# A helical minibinder against endonuclease III

The target was endonuclease III from a Candidatus Bathyarchaeota archaeon: MIPIDRHINRIAHRTGIVEGNAGYDEVRRRLEEAADEDQYLDIHLALIQFGREICRARNPRCSECFLRDLCPTFQERQEKNAANEIGAAAGI

The starting design was a 90-residue minibinder: QNLGARIKGQFLLAKLFVKKLRKKYGKKSKKFKKKAKKIVRQIKKYLKSKKKKIKKLSKKEKKRAKKALKSVFKILEGKDDDEVVDALLN

The site was largely helical, with a nonpolar surface bordered by acidic residues. Binder helix 1 laid L12, L13, L16 and F17 against it, while R6 and K8 formed salt bridges with target E53 and D42. Helix 2 met target F66, D69 and L70.

All structures and binding outcomes here were computed, not measured. Each step modified the best design so far, the incumbent, and its replacements were carried forward only if it improved on that design.

## The edges of the site

In step 1, the binder was altered by F17Y and K38F. Its predicted grip stayed about as it was. Y17 still touched target T15 and L70, though not L67, and F38 traded a salt bridge with target D69 for packing, which suggested that this ion pair was dispensable.

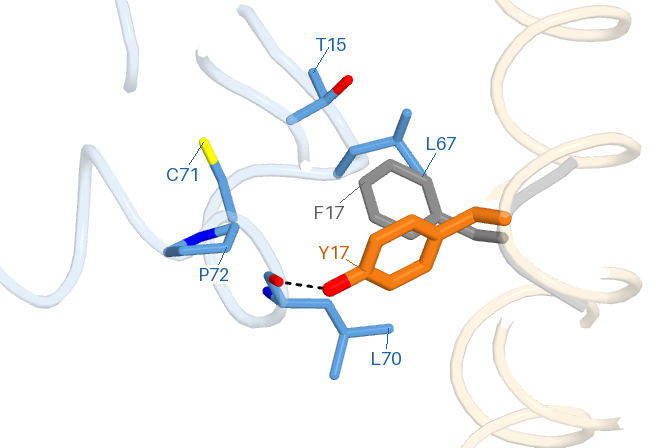
F17Y beside target T15, L67 and L70, with the old side chain gray, the new one orange and target residues blue. Throughout, dashed lines are the polar contacts of just the one model drawn; the description keeps to bonds found in a majority of the models.

Introduced in step 2, R6K and Y46F produced no net change in predicted binding. Both preserved the existing chemistry: lysine kept the salt bridge to target E53, adding packing there and on Q49, and the binder's ring rested on target F66 with or without its hydroxyl.

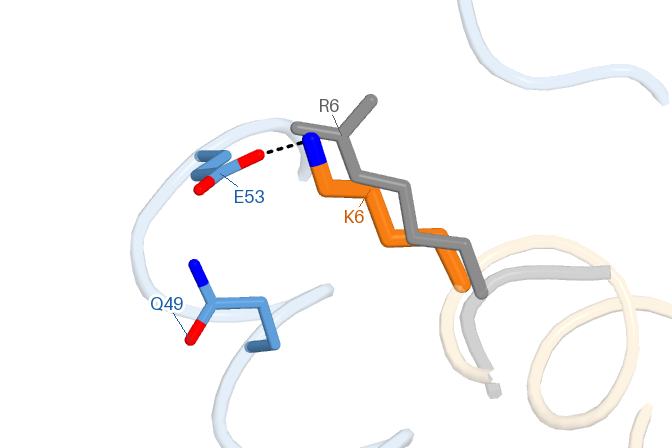
R6K beside target Q49 and E53.

The computed outcome for K23R and Q42K in step 3 was a gain, and this design became the incumbent. Binder Q42 had only grazed target F66 and D69, whereas K42 lay against the ring and paired with the carboxylate. R23 reached the target where lysine had made no lasting contact, although its neighbour was the like-charged target R30. The two contributions could not be separated.

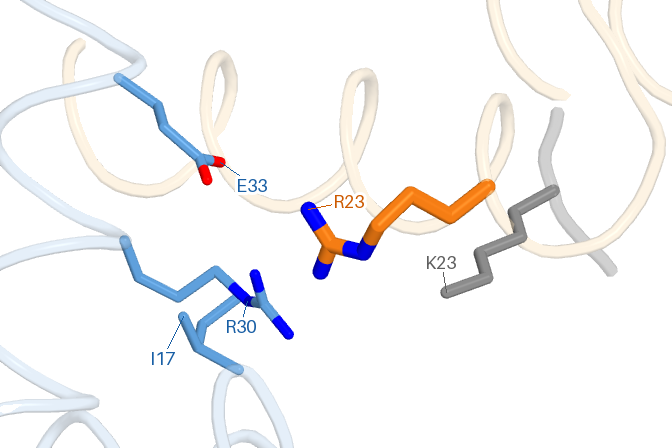
K23R with target I17, R30 and E33.

With A5V, F17Y and K20Q in place in step 4, predicted binding about matched the incumbent's. V5 settled against target A46 and Q49, Y17 added a hydrogen bond to the backbone of target T15, and Q20 preserved the one to target G16. The extra contacts brought no evident benefit.

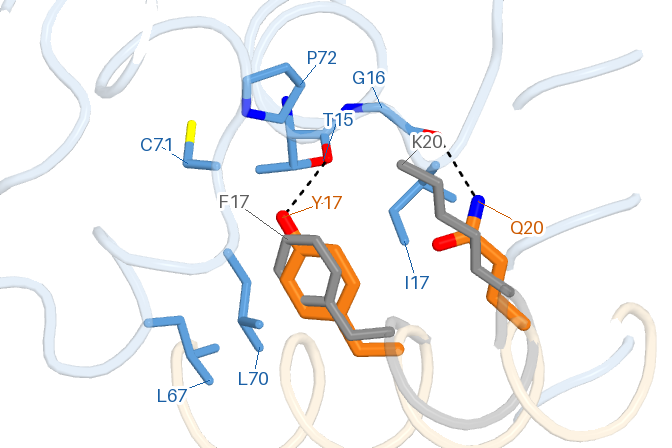
F17Y and K20Q near target T15, G16, I17, L67 and L70.

## The face of helix 1 and its neighbours

Step 5 altered the binder by L12F and Y46F. Its modelled grip was greatly tightened, and both were kept. Where L12 had touched target I43 and L47, F12 also reached L31, A34 and A35. F46 simply stayed on target F66, so fuller coverage of a nonpolar patch by F12 was the likelier explanation, though it was not tested alone.

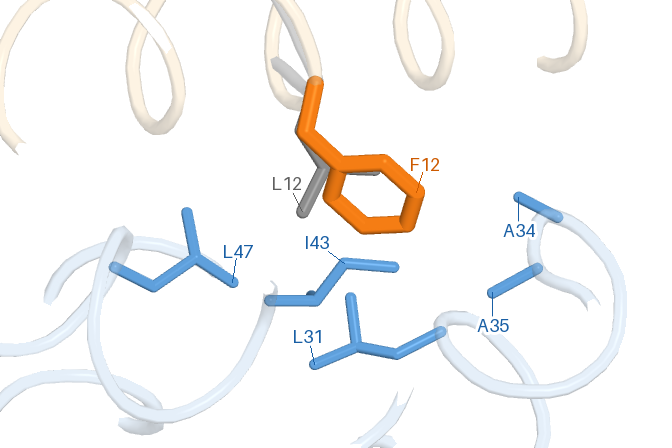
L12F among target L31, A34, A35, I43 and L47.

Introduced into the new incumbent in step 6, R6S and L16K produced a large loss in predicted binding. Serine was too short to hold target E53 and I54. K16 gained a salt bridge to target E33 and a backbone hydrogen bond to target R30, but left target L31 and brought a charge onto nonpolar surface. Either change could have been costly.

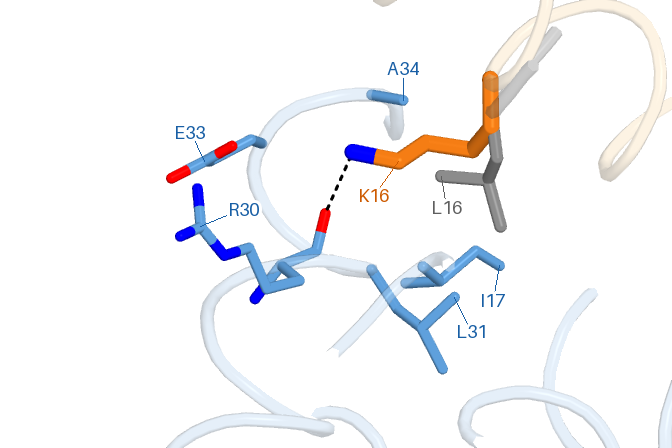
L16K with target I17, R30, L31, E33 and A34.

For A5L, K20E and K42F in step 7, the computed outcome was a large loss. L5 added contact with target A46. E20 exchanged a backbone hydrogen bond to target G16 for a salt bridge with target R30, and F42 gave up the pairing with target D69. The contacts singled out no cause.

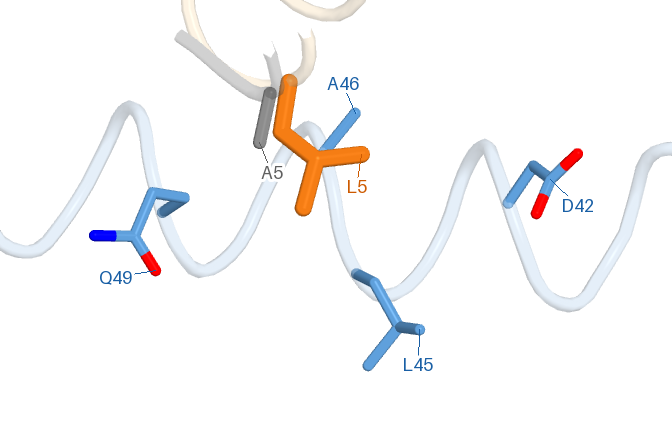
A5L near target D42, L45, A46 and Q49.

With R6Q, K42L and F46Y in place in step 8, binding was predicted to be about the same as the incumbent's. Q6 hydrogen-bonded to target E53 and still touched I54, while L42 and Y46 both lay on target F66. The salt bridges to target E53 and D69 were gone, so neither appeared essential.

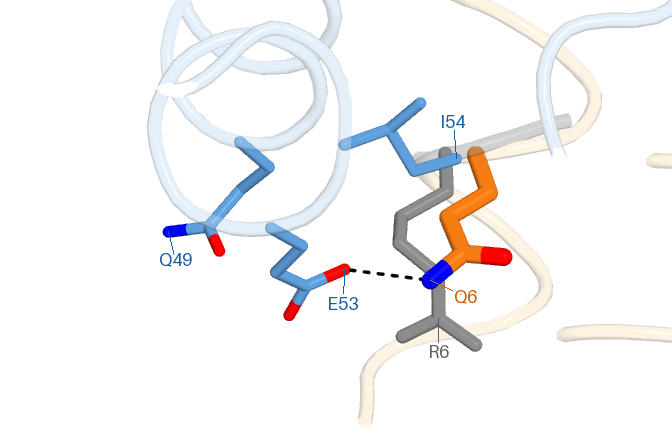
R6Q beside target Q49, E53 and I54.

In step 9, the binder was altered by R6K and F12L, and its predicted grip was loosened. L12 retained only target I43 from the patch the ring had covered. K6 touched target E53 but lost the salt bridge and the contact with I54. Since R6K had been tolerated in step 2, the missing ring seemed the more probable cause.

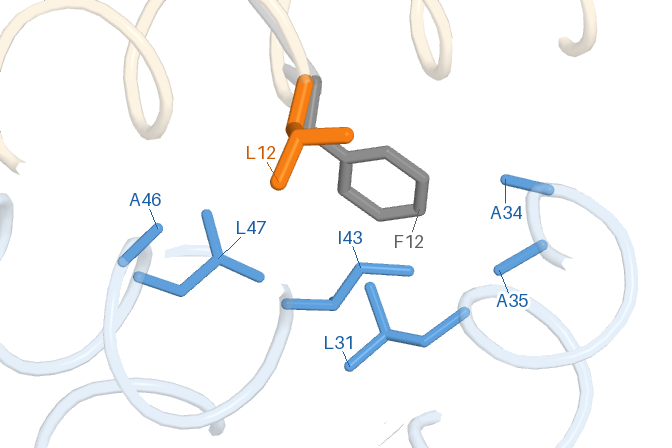
F12L among target L31, A34, A35, I43 and L47.

Brought into the incumbent in step 10, F12L and L16Y produced a large loss in modelled binding. Binder position 12 again withdrew to target I43, and Y16 touched target R30 in place of L31. Neither position now covered target L31, which may have deepened the loss.

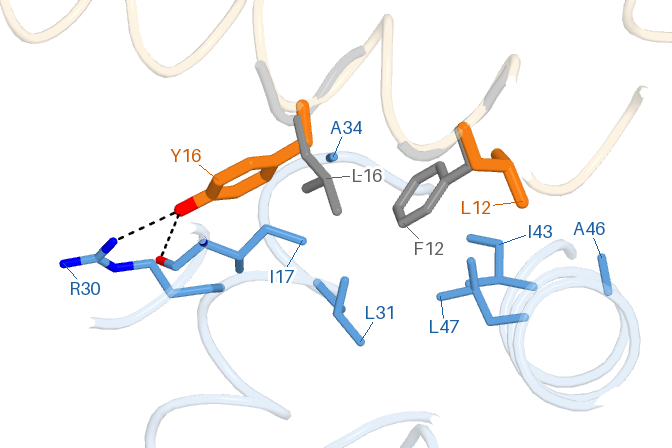
L16Y and F12L with target I17, R30, L31, A34 and I43.

Against the incumbent, the predicted outcome for R6N, L16I and F17Y in step 11 was a wash. N6 hydrogen-bonded to target E53 and the backbone of F50, perhaps making up for the salt bridge. I16 remained a compact nonpolar partner for target I17, with A34 replacing L31, and Y17 again bonded to the backbone of target T15.

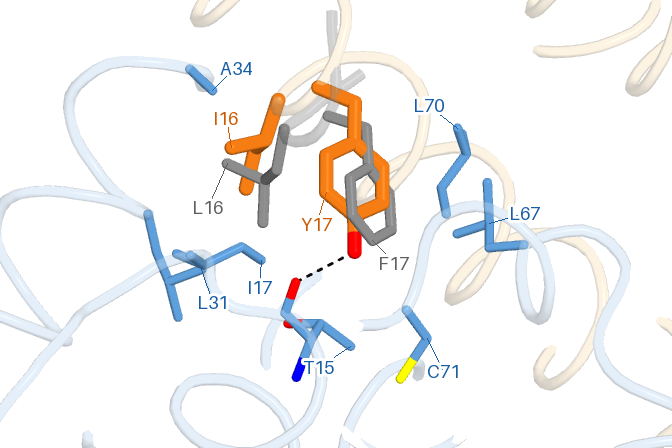
F17Y and L16I near target T15, I17, A34, L67 and L70.

With F12Y and I39V in place in step 12, computed binding was weaker than the incumbent's. Y12 hydrogen-bonded to target D42 and left L31, A34 and A35, as though its hydroxyl had drawn the ring away from them. The shorter V39 also all but lost contact with target L70.

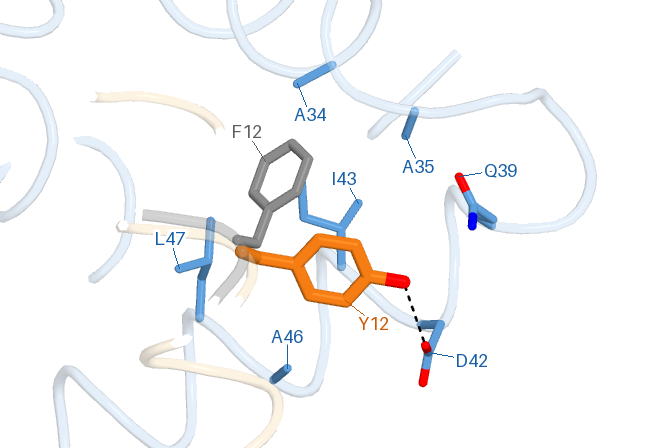
F12Y with target A34, A35, D42, I43 and A46.

## The centre of the interface and its surroundings

Step 13 altered the binder by G9A, F17M and K19R. Its predicted grip was tightened, and all three entered the incumbent. Where glycine had scarcely reached the target, the methyl of A9 met target A46, L47 and F50; alanine also generally stabilizes helices. M17 kept the nonpolar partners of F17, and R19 added a hydrogen bond to the backbone of target E33. No replacement could be credited individually.

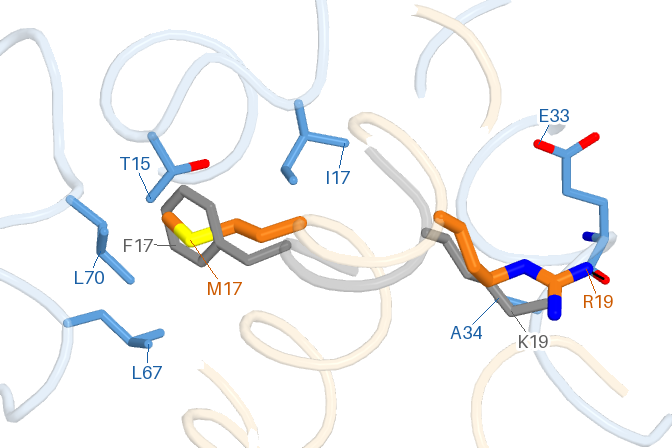
F17M and K19R near target T15, E33, A34, L67 and L70.

Introduced in step 14, A68S and D86E produced no net change in predicted binding. They sat on binder helices 3 and 4 and made no persistent contact with the target before or after.

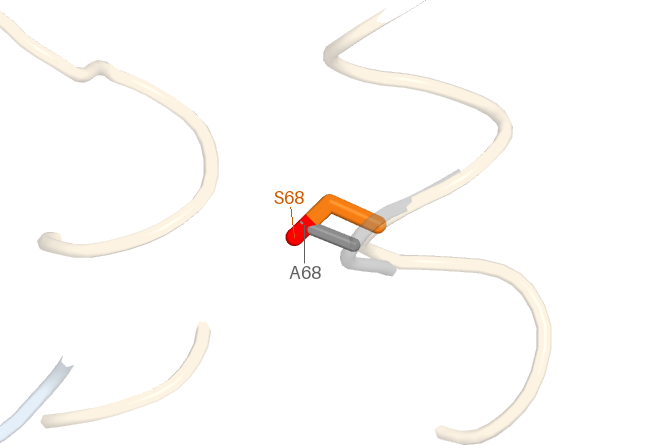
A68S, with no target residue near enough to be drawn.

The computed outcome for I43M and A68S in step 15 was a wash. On binder helix 2, methionine took over the isoleucine's contact with target F66, one nonpolar side chain standing in for another. S68 remained off the interface.

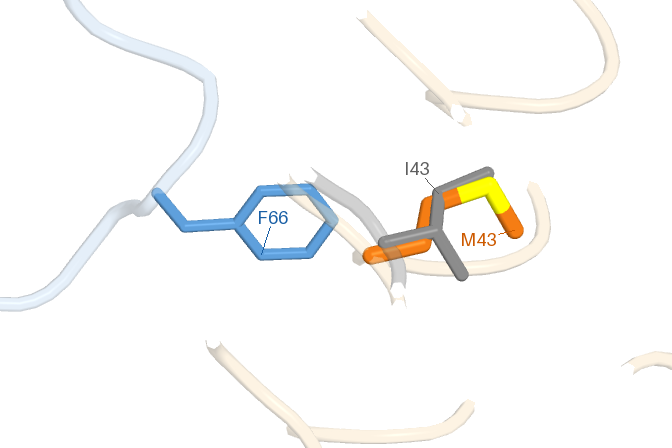
The binder's I43M beside target F66.

With F12I and K42V in place in step 16, predicted binding was weaker than the incumbent's. Like leucine in steps 9 and 10, I12 reached only target I43. V42 touched target F66 and L70 but could not pair with D69. That salt bridge had been expendable in step 8, which pointed again, indirectly, to the ring.

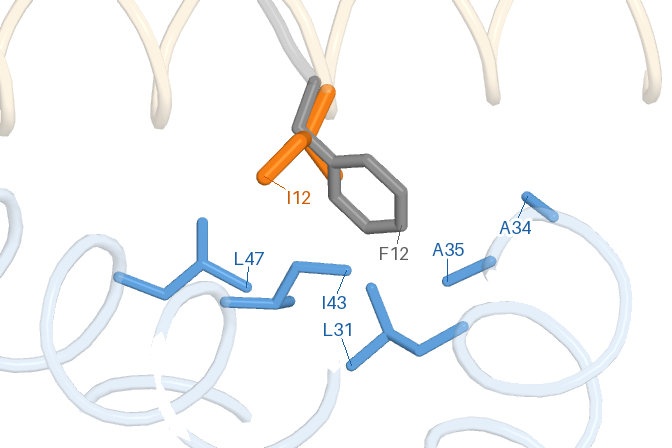
F12I among target L31, A34, A35, I43 and L47.

In step 17, the binder was altered by A5M and L16W, and its modelled grip was greatly loosened. M5 moved from target Q49 toward L45. W16 added target A34, I43 and a backbone hydrogen bond to R30, while binder F12 lost target A35. Despite its wider reach, the bulky indole may have crowded the patch it shared with F12.

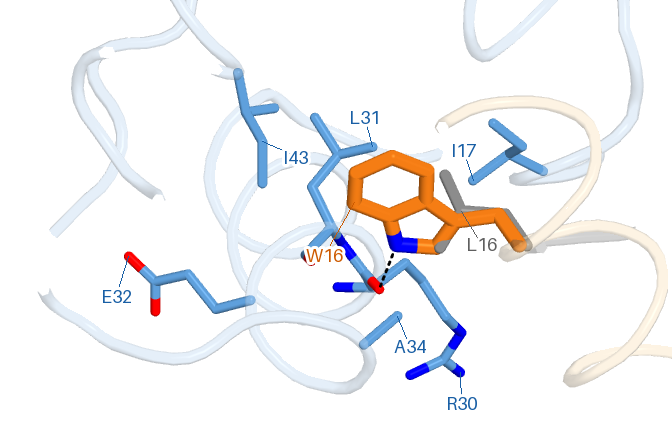
L16W with target I17, R30, L31, A34 and I43.

Introduced in step 18, R6S and A9F produced a large loss in predicted binding. Serine again let go of target E53. F9 had the same partners as alanine, but binder A5 and K8 lost their packing on target A46, suggesting that the ring wedged this part of the helix away.

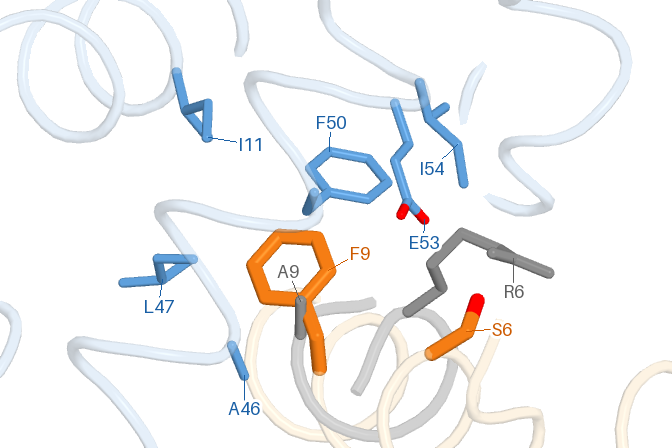
A9F and R6S near target A46, L47, F50, E53 and I54.

## The interface as a whole

The best design came from step 13 and was predicted to bind far better than the start. It carried G9A, L12F, F17M, K19R, K23R, Q42K and Y46F: QNLGARIKAQFFLAKLMVRKLRRKYGKKSKKFKKKAKKIVRKIKKFLKSKKKKIKKLSKKEKKRAKKALKSVFKILEGKDDDEVVDALLN

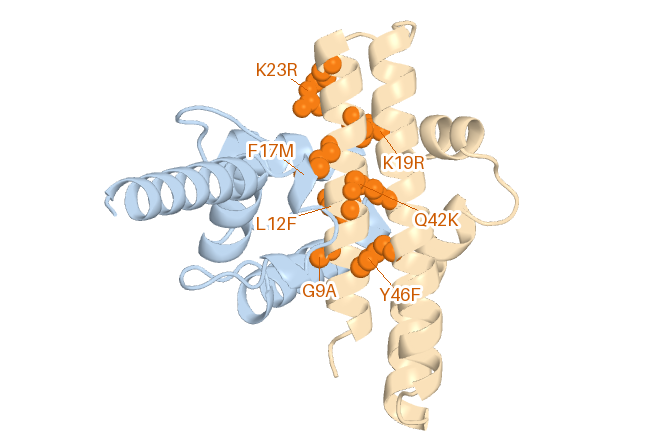
The final complex, with the target pale blue, the binder pale orange and side chains that differ from the start as orange spheres.

The predictions favored a closely fitted nonpolar face on binder helix 1, although replacements always came in groups and each preference was therefore an inference. The clearest was phenylalanine at 12, covering target L31, A34, A35 and I43; designs that exchanged it for leucine, isoleucine or tyrosine all fell behind. Alanine suited binder position 9, and leucine or isoleucine suited 16, near the unvaried L13. Position 17 accepted phenylalanine, tyrosine or methionine.

At the edge, the models favored a polar side chain at binder position 6 long enough to reach target E53, charged or not. The best design also had basic residues at 8, 15, 19, 20 and 23, meeting target carboxylates or backbone. Its helix 2 covered target F66 and L70 with I39, K42, I43 and F46, and leucine at 42, methionine at 43 and tyrosine at 46 were tolerated.

The choices to avoid were those that accompanied large predicted losses: serine at binder position 6, a ring at 9, a charged or aromatic side chain at 16 and, less certainly, a long side chain at 5, glutamate at 20 or phenylalanine at 42.